User: The target is an insect yippee-like protein, from Endopterygota. The site mixes nonpolar side chains with charged groups, polar groups and exposed loop backbone. How does a small helical binder cover the greasy parts while giving the polar ones partners to replace the water they lose?

Target sequence: MREGVTNRGGVAGEGAAVARTPVKTFQAYLPPAHRTYSCIHCRAHLASHDELISKSFQGSQGRAYLFNSVVNVGCGPAEERVLLTGLHAVADIYCECCKTMLGWKYEYAFESSQKYKEGKFIIELAHMVKENGWD

Starting minibinder: SDNFTLEQNEKIQAAQLLLQKLAIKMLDNPNAESEAVNKLYKDLSPAMFEYIVRIAKRNEEYFRKRGQTREAKIRSLMKEKAEKLLELAKKNQ

Predicted structure:
């Protein structure tokens, strides 16, 4: 409740109630101090920059980043594909909130030198925006 | 099996992309060249080129078995160029 004219007109719940309470209820949220990447379409958090492994990947839409872990991401079925670096089993991944296709998850690498990718996620830059923590 | 660092794997992937681009151009012009490809021997070790040759050969075989002759030819050209770069890298050590 504010008293006096310095207050806005409504009942102040907690003063923090006029603050930026998230409106989305089905998304995991990354810590606000972390540099984050979000889905370009729906702004769901996808990954912390702290989880970035490599910026040196390519997808069909251009540059792609390899992440150790992601949030708000669903996986399709794993399929074998011959990639530039050899045979892999990969699953397409999508934003769980808006269903936008994001990239792929490496499920298995047949070449031993490529096993560092297993369990890791590729998100194409065309599907992300930088959101929190980038200043 | 080869154990490459993350940095080495990134260099390998970058080299494979350049080789693929050149190989595609060579389908129409067998004498096509790439300065970036020709310089790769300065930045990659013989072990890294041996890996590139091995993968190109396996990918070529995969595509030939499935009748995908254009894709197989691209990998054959990548393999042949990588073999030449391997010899240069051995001399550069």

Model: It takes a match of both shape and chemistry, which we can examine by comparing each swap with the running best. All structures and binding effects here are inferred by computation, and none is measured.

In the starting model, the binder's helix 1 lies against target residues including Ile53, Ser54, Phe57, Leu84, Gln114 and Tyr116. Its helix 3 follows the target from Val82 to Thr85 and also reaches Glu111.

User: The first trial is L17Y, in helix 1. What happens?

Model: Predicted affinity is about unchanged. The binder's Leu17 only grazes target Gln58 and Leu84, while the larger tyrosine rests against Arg2 and Gln58. The extra contact brings no evident benefit, and the starting design remains the running best.

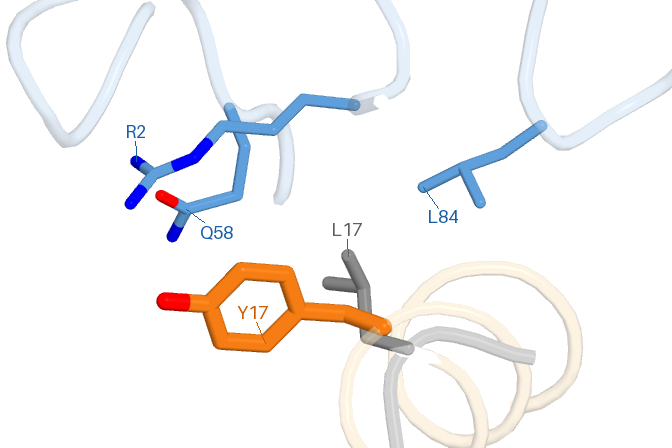
L17Y beside target Arg2, Gln58 and Leu84, with the old side chain gray, the new one orange and target residues blue. In every panel, a dashed line is a polar contact in that particular model; the discussion ignores those that don't recur across predictions.

User: What about I55L, in helix 3?

Model: That is a large predicted loss, so the swap is dropped. The binder's Ile55 sits against target Thr85 and Glu111, but with leucine the complex cannot be modelled reliably. The side chains are isomers, which suggests that shape matters here: isoleucine branches next to the backbone, and leucine one carbon farther out.

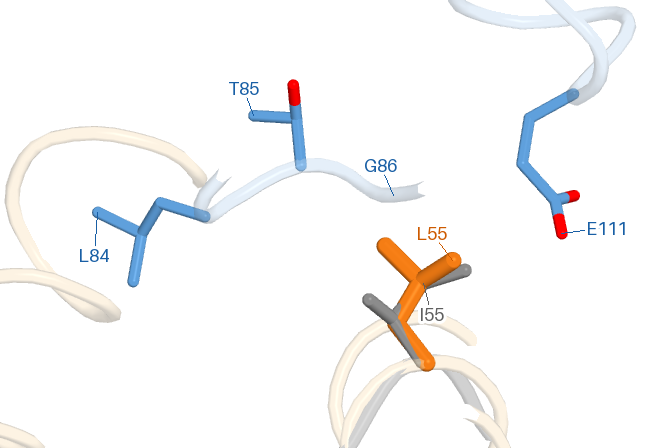
I55L laid onto the earlier design's pose, with target Leu84, Thr85, Gly86 and Glu111.

User: How does N9Y fare in helix 1?

Model: Predicted affinity falls sharply, and the binder keeps Asn9. Its amide hydrogen-bonds to target Gln114 and lies against Tyr116. The tyrosine variant has no dependable binding arrangement, perhaps because a bulky ring cannot reproduce that short polar link.

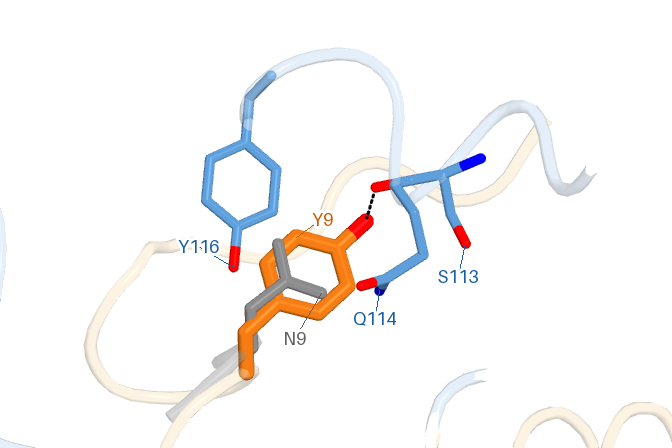
N9Y with target Ser113, Gln114 and Tyr116.

User: And Q13V, one turn along?

Model: It is expected to make little difference, so the running best stands. The binder's Gln13 leans on target Phe57 and Thr85, whereas valine only skims Glu3, Leu84 and Thr85. Binder Glu10 gains a hydrogen bond to target Ser56, which may offset the looser fit.

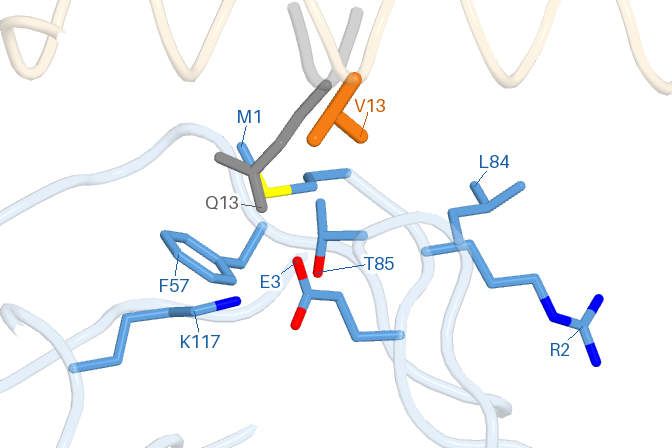
Q13V with target residues including Glu3, Phe57, Leu84 and Thr85.

User: What does L17E do?

Model: Predicted affinity holds roughly level, and the swap is not carried forward. Like leucine, glutamate makes only glancing contact with target Gln58 and Leu84. Its charge can probably stay in water at the edge of the interface.

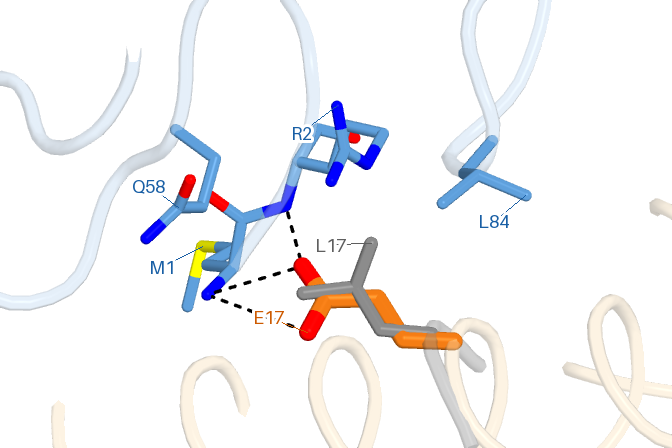
L17E with target Met1, Arg2, Gln58 and Leu84.

User: What is the outcome for I55V?

Model: This swap is expected to enhance affinity, and it enters the running best. The binder's Val55 meets target Thr85 and Glu111 just as isoleucine does, so the contacts alone do not explain the gain. Valine keeps the branch beside the backbone, which leucine lacks, and being one carbon smaller may let it settle more easily.

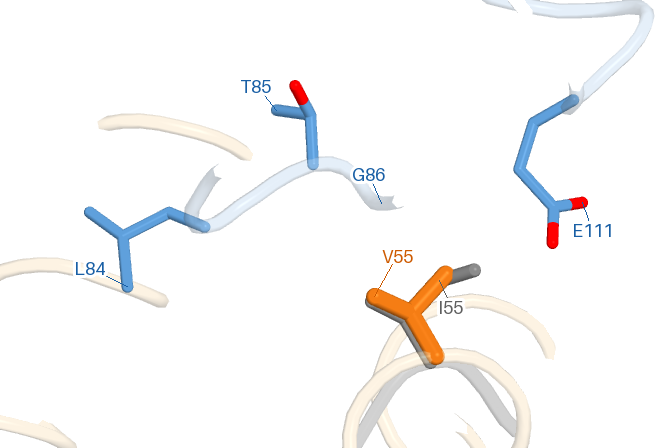
I55V with target Leu84, Thr85, Gly86 and Glu111.

User: And V55Q at the same position?

Model: The variant is expected to be a much weaker binder, so Val55 stays. Valine's fit against target Thr85 and Glu111 gives way to a complex too uncertain to interpret. Glutamine is longer and polar, and like leucine it has no branch next to the backbone. The position appears to prefer a compact, beta-branched side chain.

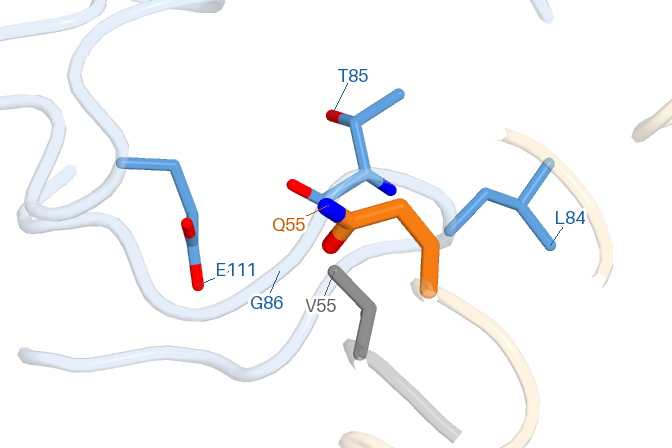
V55Q with target Leu84, Thr85, Gly86 and Glu111.

User: How does Y51N, also in helix 3, turn out?

Model: Predicted affinity rises, and Asn51 joins Val55 in the running best. The binder's Tyr51 hydrogen-bonds to target Gln114 and the Thr85 backbone, and presses against Glu111 and Gln114. Asparagine merely brushes Ser113.

Elsewhere, binder Asp2, Gln16 and Arg58 gain contact with target Ser113, Thr85 and Glu111, respectively. Binder Gln16 loses its hydrogen bond to the target's Leu84 backbone, and binder Arg54 loses its salt bridge to Glu111. Removing the ring may let the surfaces seat better, but these mixed changes do not clearly account for the result.

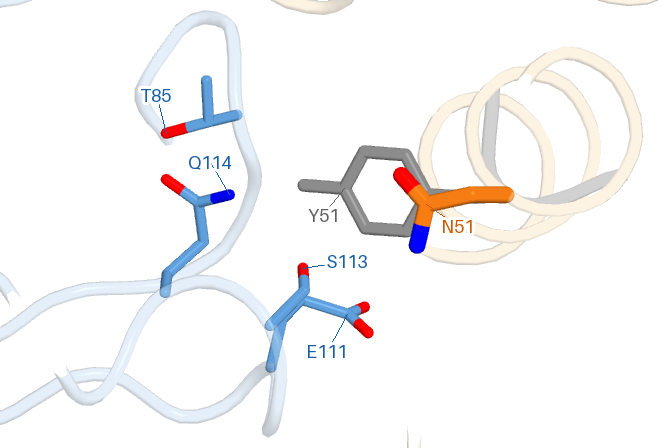
Y51N with target Thr85, Glu111, Ser113 and Gln114.

User: Back in helix 1, what comes of E10I?

Model: It is expected to hurt badly and is set aside. The binder's Glu10 hydrogen-bonds to target Ser54 and lies against Ser56. Isoleucine touches Ile53 and Ser54, but its side chain cannot hydrogen-bond.

The binder also shifts. Its Gln13 and Asn59 gain hydrogen bonds to target Lys117 and the Leu84 backbone, while its Asp2, Leu6 and Gln13 leave target Ser113, Ile53 and Thr85, respectively. The polar link at position 10 may help hold the helix in register.

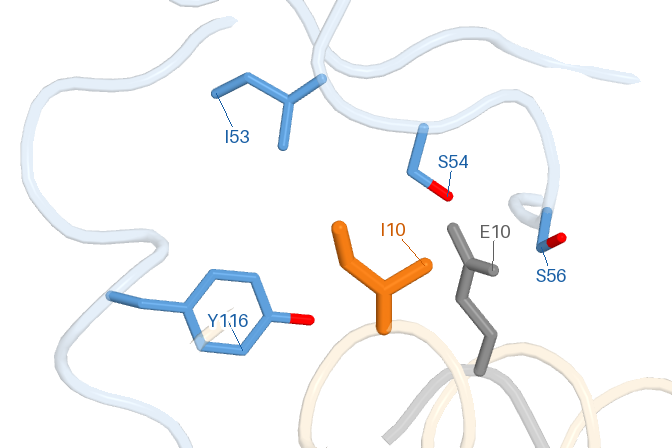
E10I with target Ile53, Ser54, Ser56 and Tyr116.

User: What about E10S?

Model: This is a predicted loss, though a smaller one, and the binder retains Glu10. Serine hydrogen-bonds to target Ser56 instead of Ser54. Staying polar seems to preserve something, but glutamate's reach or charge apparently suits these hydroxyls better.

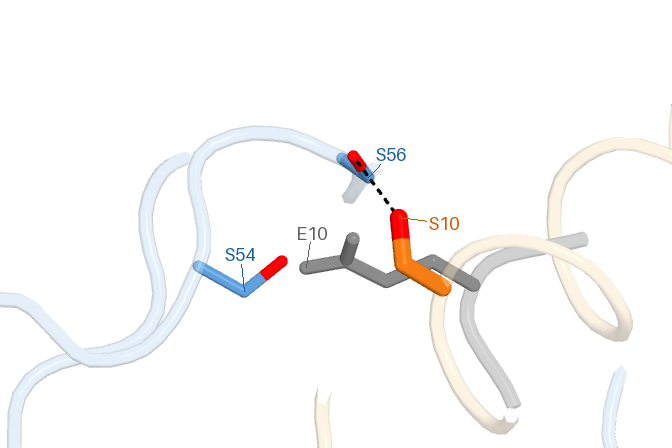
E10S with target Ser54 and Ser56.

User: How does the trial of L6K, early in helix 1, go?

Model: Predicted affinity falls steeply, leaving the running best as it is. The binder's Leu6 nestles against target Ile53 and Tyr116, while the lysine variant yields no trustworthy placement. A likely reason is the cost of drawing a charged amine out of water onto a largely nonpolar patch.

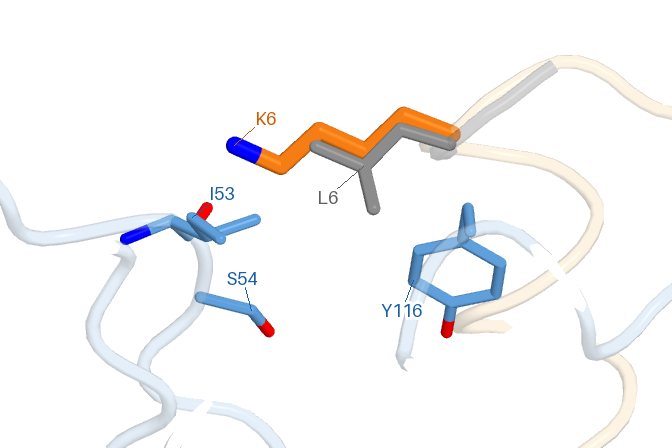
L6K laid onto the earlier design's pose, with target Ile53, Ser54 and Tyr116.

User: And Q16T, farther along that helix?

Model: It is expected to reduce affinity, so Gln16 stays. That binder glutamine spans target Leu84 and Thr85, but the shorter threonine reaches only Leu84. Other contacts rearrange: binder Arg54 regains its salt bridge to target Glu111, for example, while binder Gln13 leaves Thr85. Poorer coverage of Thr85 may contribute to the loss.

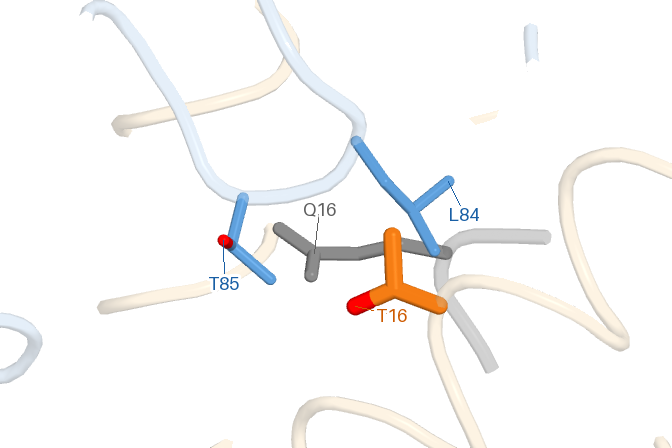
Q16T with target Leu84 and Thr85.

User: What does F4Y do in the binder's opening loop?

Model: The variant is expected to be a weaker binder, and Phe4 is kept. Either ring rests on target Ser113, so the contacts leave the difference unexplained. The added hydroxyl may give up some water without finding a partner.

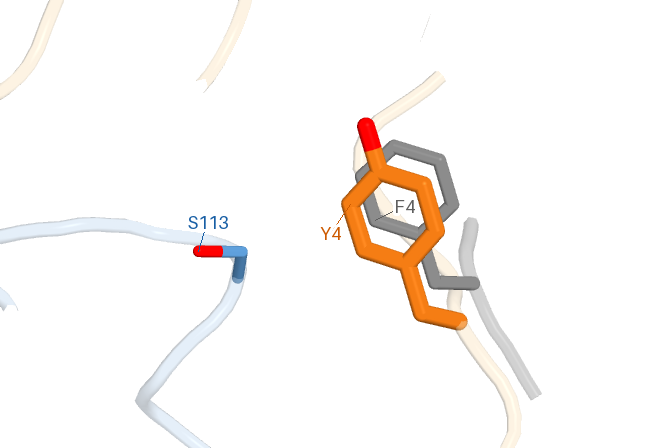
F4Y with target Ser113.

User: What happens when L17E is made in the current running best?

Model: This time predicted affinity falls, so Leu17 remains. Where leucine lightly touches target Gln58 and Leu84, glutamate lies more firmly on Leu84, and binder Gln16 recovers its hydrogen bond to that residue's backbone. Holding a charge against a nonpolar side chain may cost more than the bond returns. The same swap is about neutral without I55V + Y51N, so its effect seems to depend on the surrounding design.

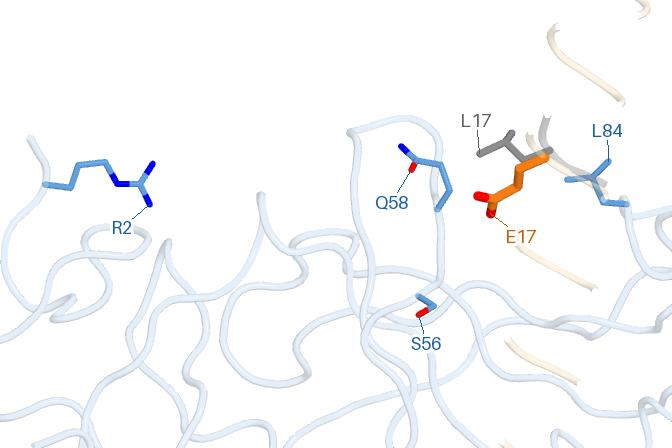
L17E with target Arg2, Ser56, Gln58 and Leu84.

User: How about Q13M?

Model: That is a predicted gain, and Met13 goes into the running best. Methionine keeps glutamine's contacts with target Phe57 and Thr85, although binder Asp2 loses touch with target Ser113. It offers similar reach without a polar amide, which probably suits the aromatic ring. Valine, neutral in its earlier trial, is also nonpolar but falls short of Phe57.

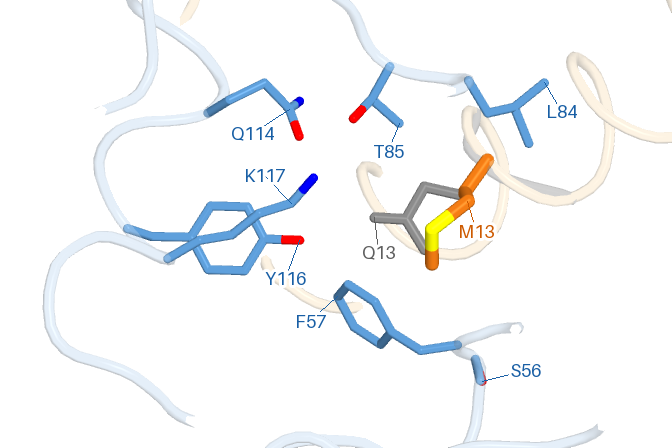
Q13M with target residues including Ser56, Phe57, Leu84 and Thr85.

User: What is the result of N9T?

Model: It is expected to reduce affinity greatly, and Asn9 stays. Threonine still touches target Tyr116 but lacks the hydrogen bond to Gln114. Among other changes, binder Leu6 moves from target Ile53 to Tyr116, and binder Tyr62 loses target Leu87. Since tyrosine also fares poorly here, the length and geometry of asparagine's amide appear important.

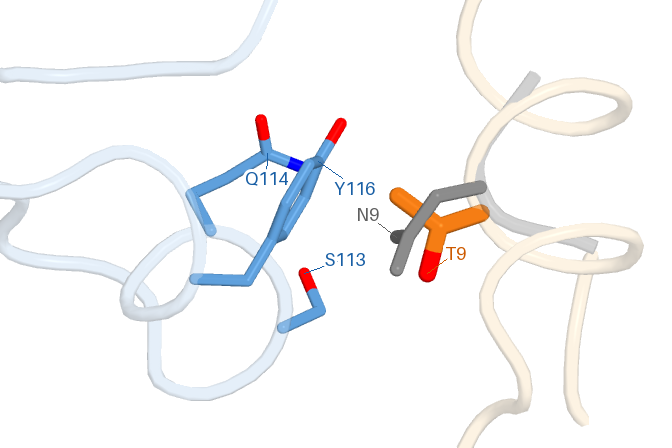
N9T with target Ser113, Gln114 and Tyr116.

User: And F63L, in helix 3?

Model: The swap is expected to help, and it becomes part of the running best. Leucine covers target Val82, as phenylalanine does. Binder Arg66 gains a hydrogen bond to the target's Glu80 backbone, and binder Leu6 gains contact with Tyr116. The smaller side chain may let helix 3 lie more comfortably along the target's strand.

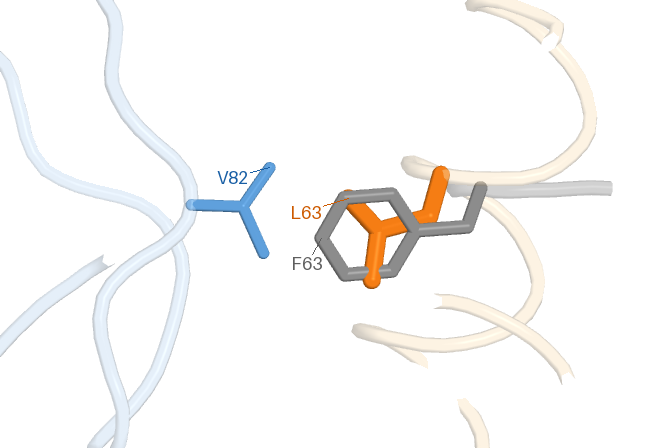
F63L with target Val82.

User: Which design comes out best overall?

Model: The one carrying Q13M + Y51N + I55V + F63L. It is expected to be a much stronger binder than the start, and its interface is modelled with confidence.

Final sequence: SDNFTLEQNEKIMAAQLLLQKLAIKMLDNPNAESEAVNKLYKDLSPAMFENIVRVAKRNEEYLRKRGQTREAKIRSLMKEKAEKLLELAKKNQ

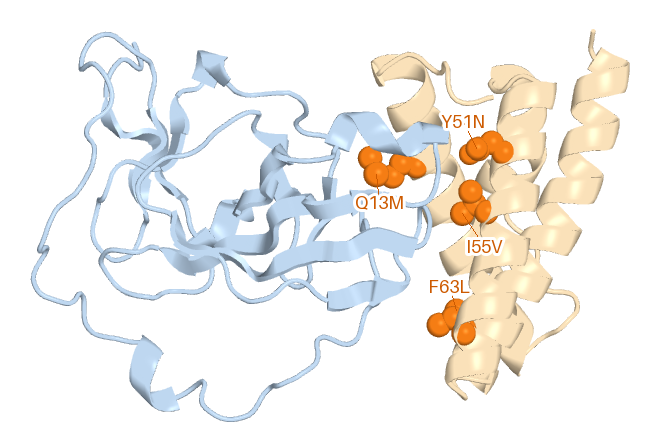
The whole final complex, with the target pale blue, the binder pale orange and side chains that differ from the start as orange spheres.

User: So what does this target want from a binder?

Model: On the binder's helix 1, the predictions favor nonpolar side chains flanking well-placed polar ones. Leu6 covers target Ile53 and Tyr116, and the long, flexible Met13 reaches Phe57 and Thr85. Between them, binder Asn9 and Glu10 hydrogen-bond to target Gln114 and Ser54. Binder Gln16 supplies the length to span target Leu84 and Thr85, and in the opening loop Phe4 is preferred to tyrosine.

On helix 3, they favor modest bulk: beta-branched Val55 against target Thr85 and Glu111, Leu63 on target Val82, and asparagine over tyrosine at position 51. The final model also pairs binder Arg58 with target Glu111, sets binder Tyr62 on target Val82 and Leu87, and links binder Asn59 and Arg66 to the target's backbone, though no swap tests those positions.

The changes to avoid most, judging by predicted affinity, are lysine at binder position 6, loss of the amide at 9, a nonpolar side chain at 10, and leucine or glutamine at 55.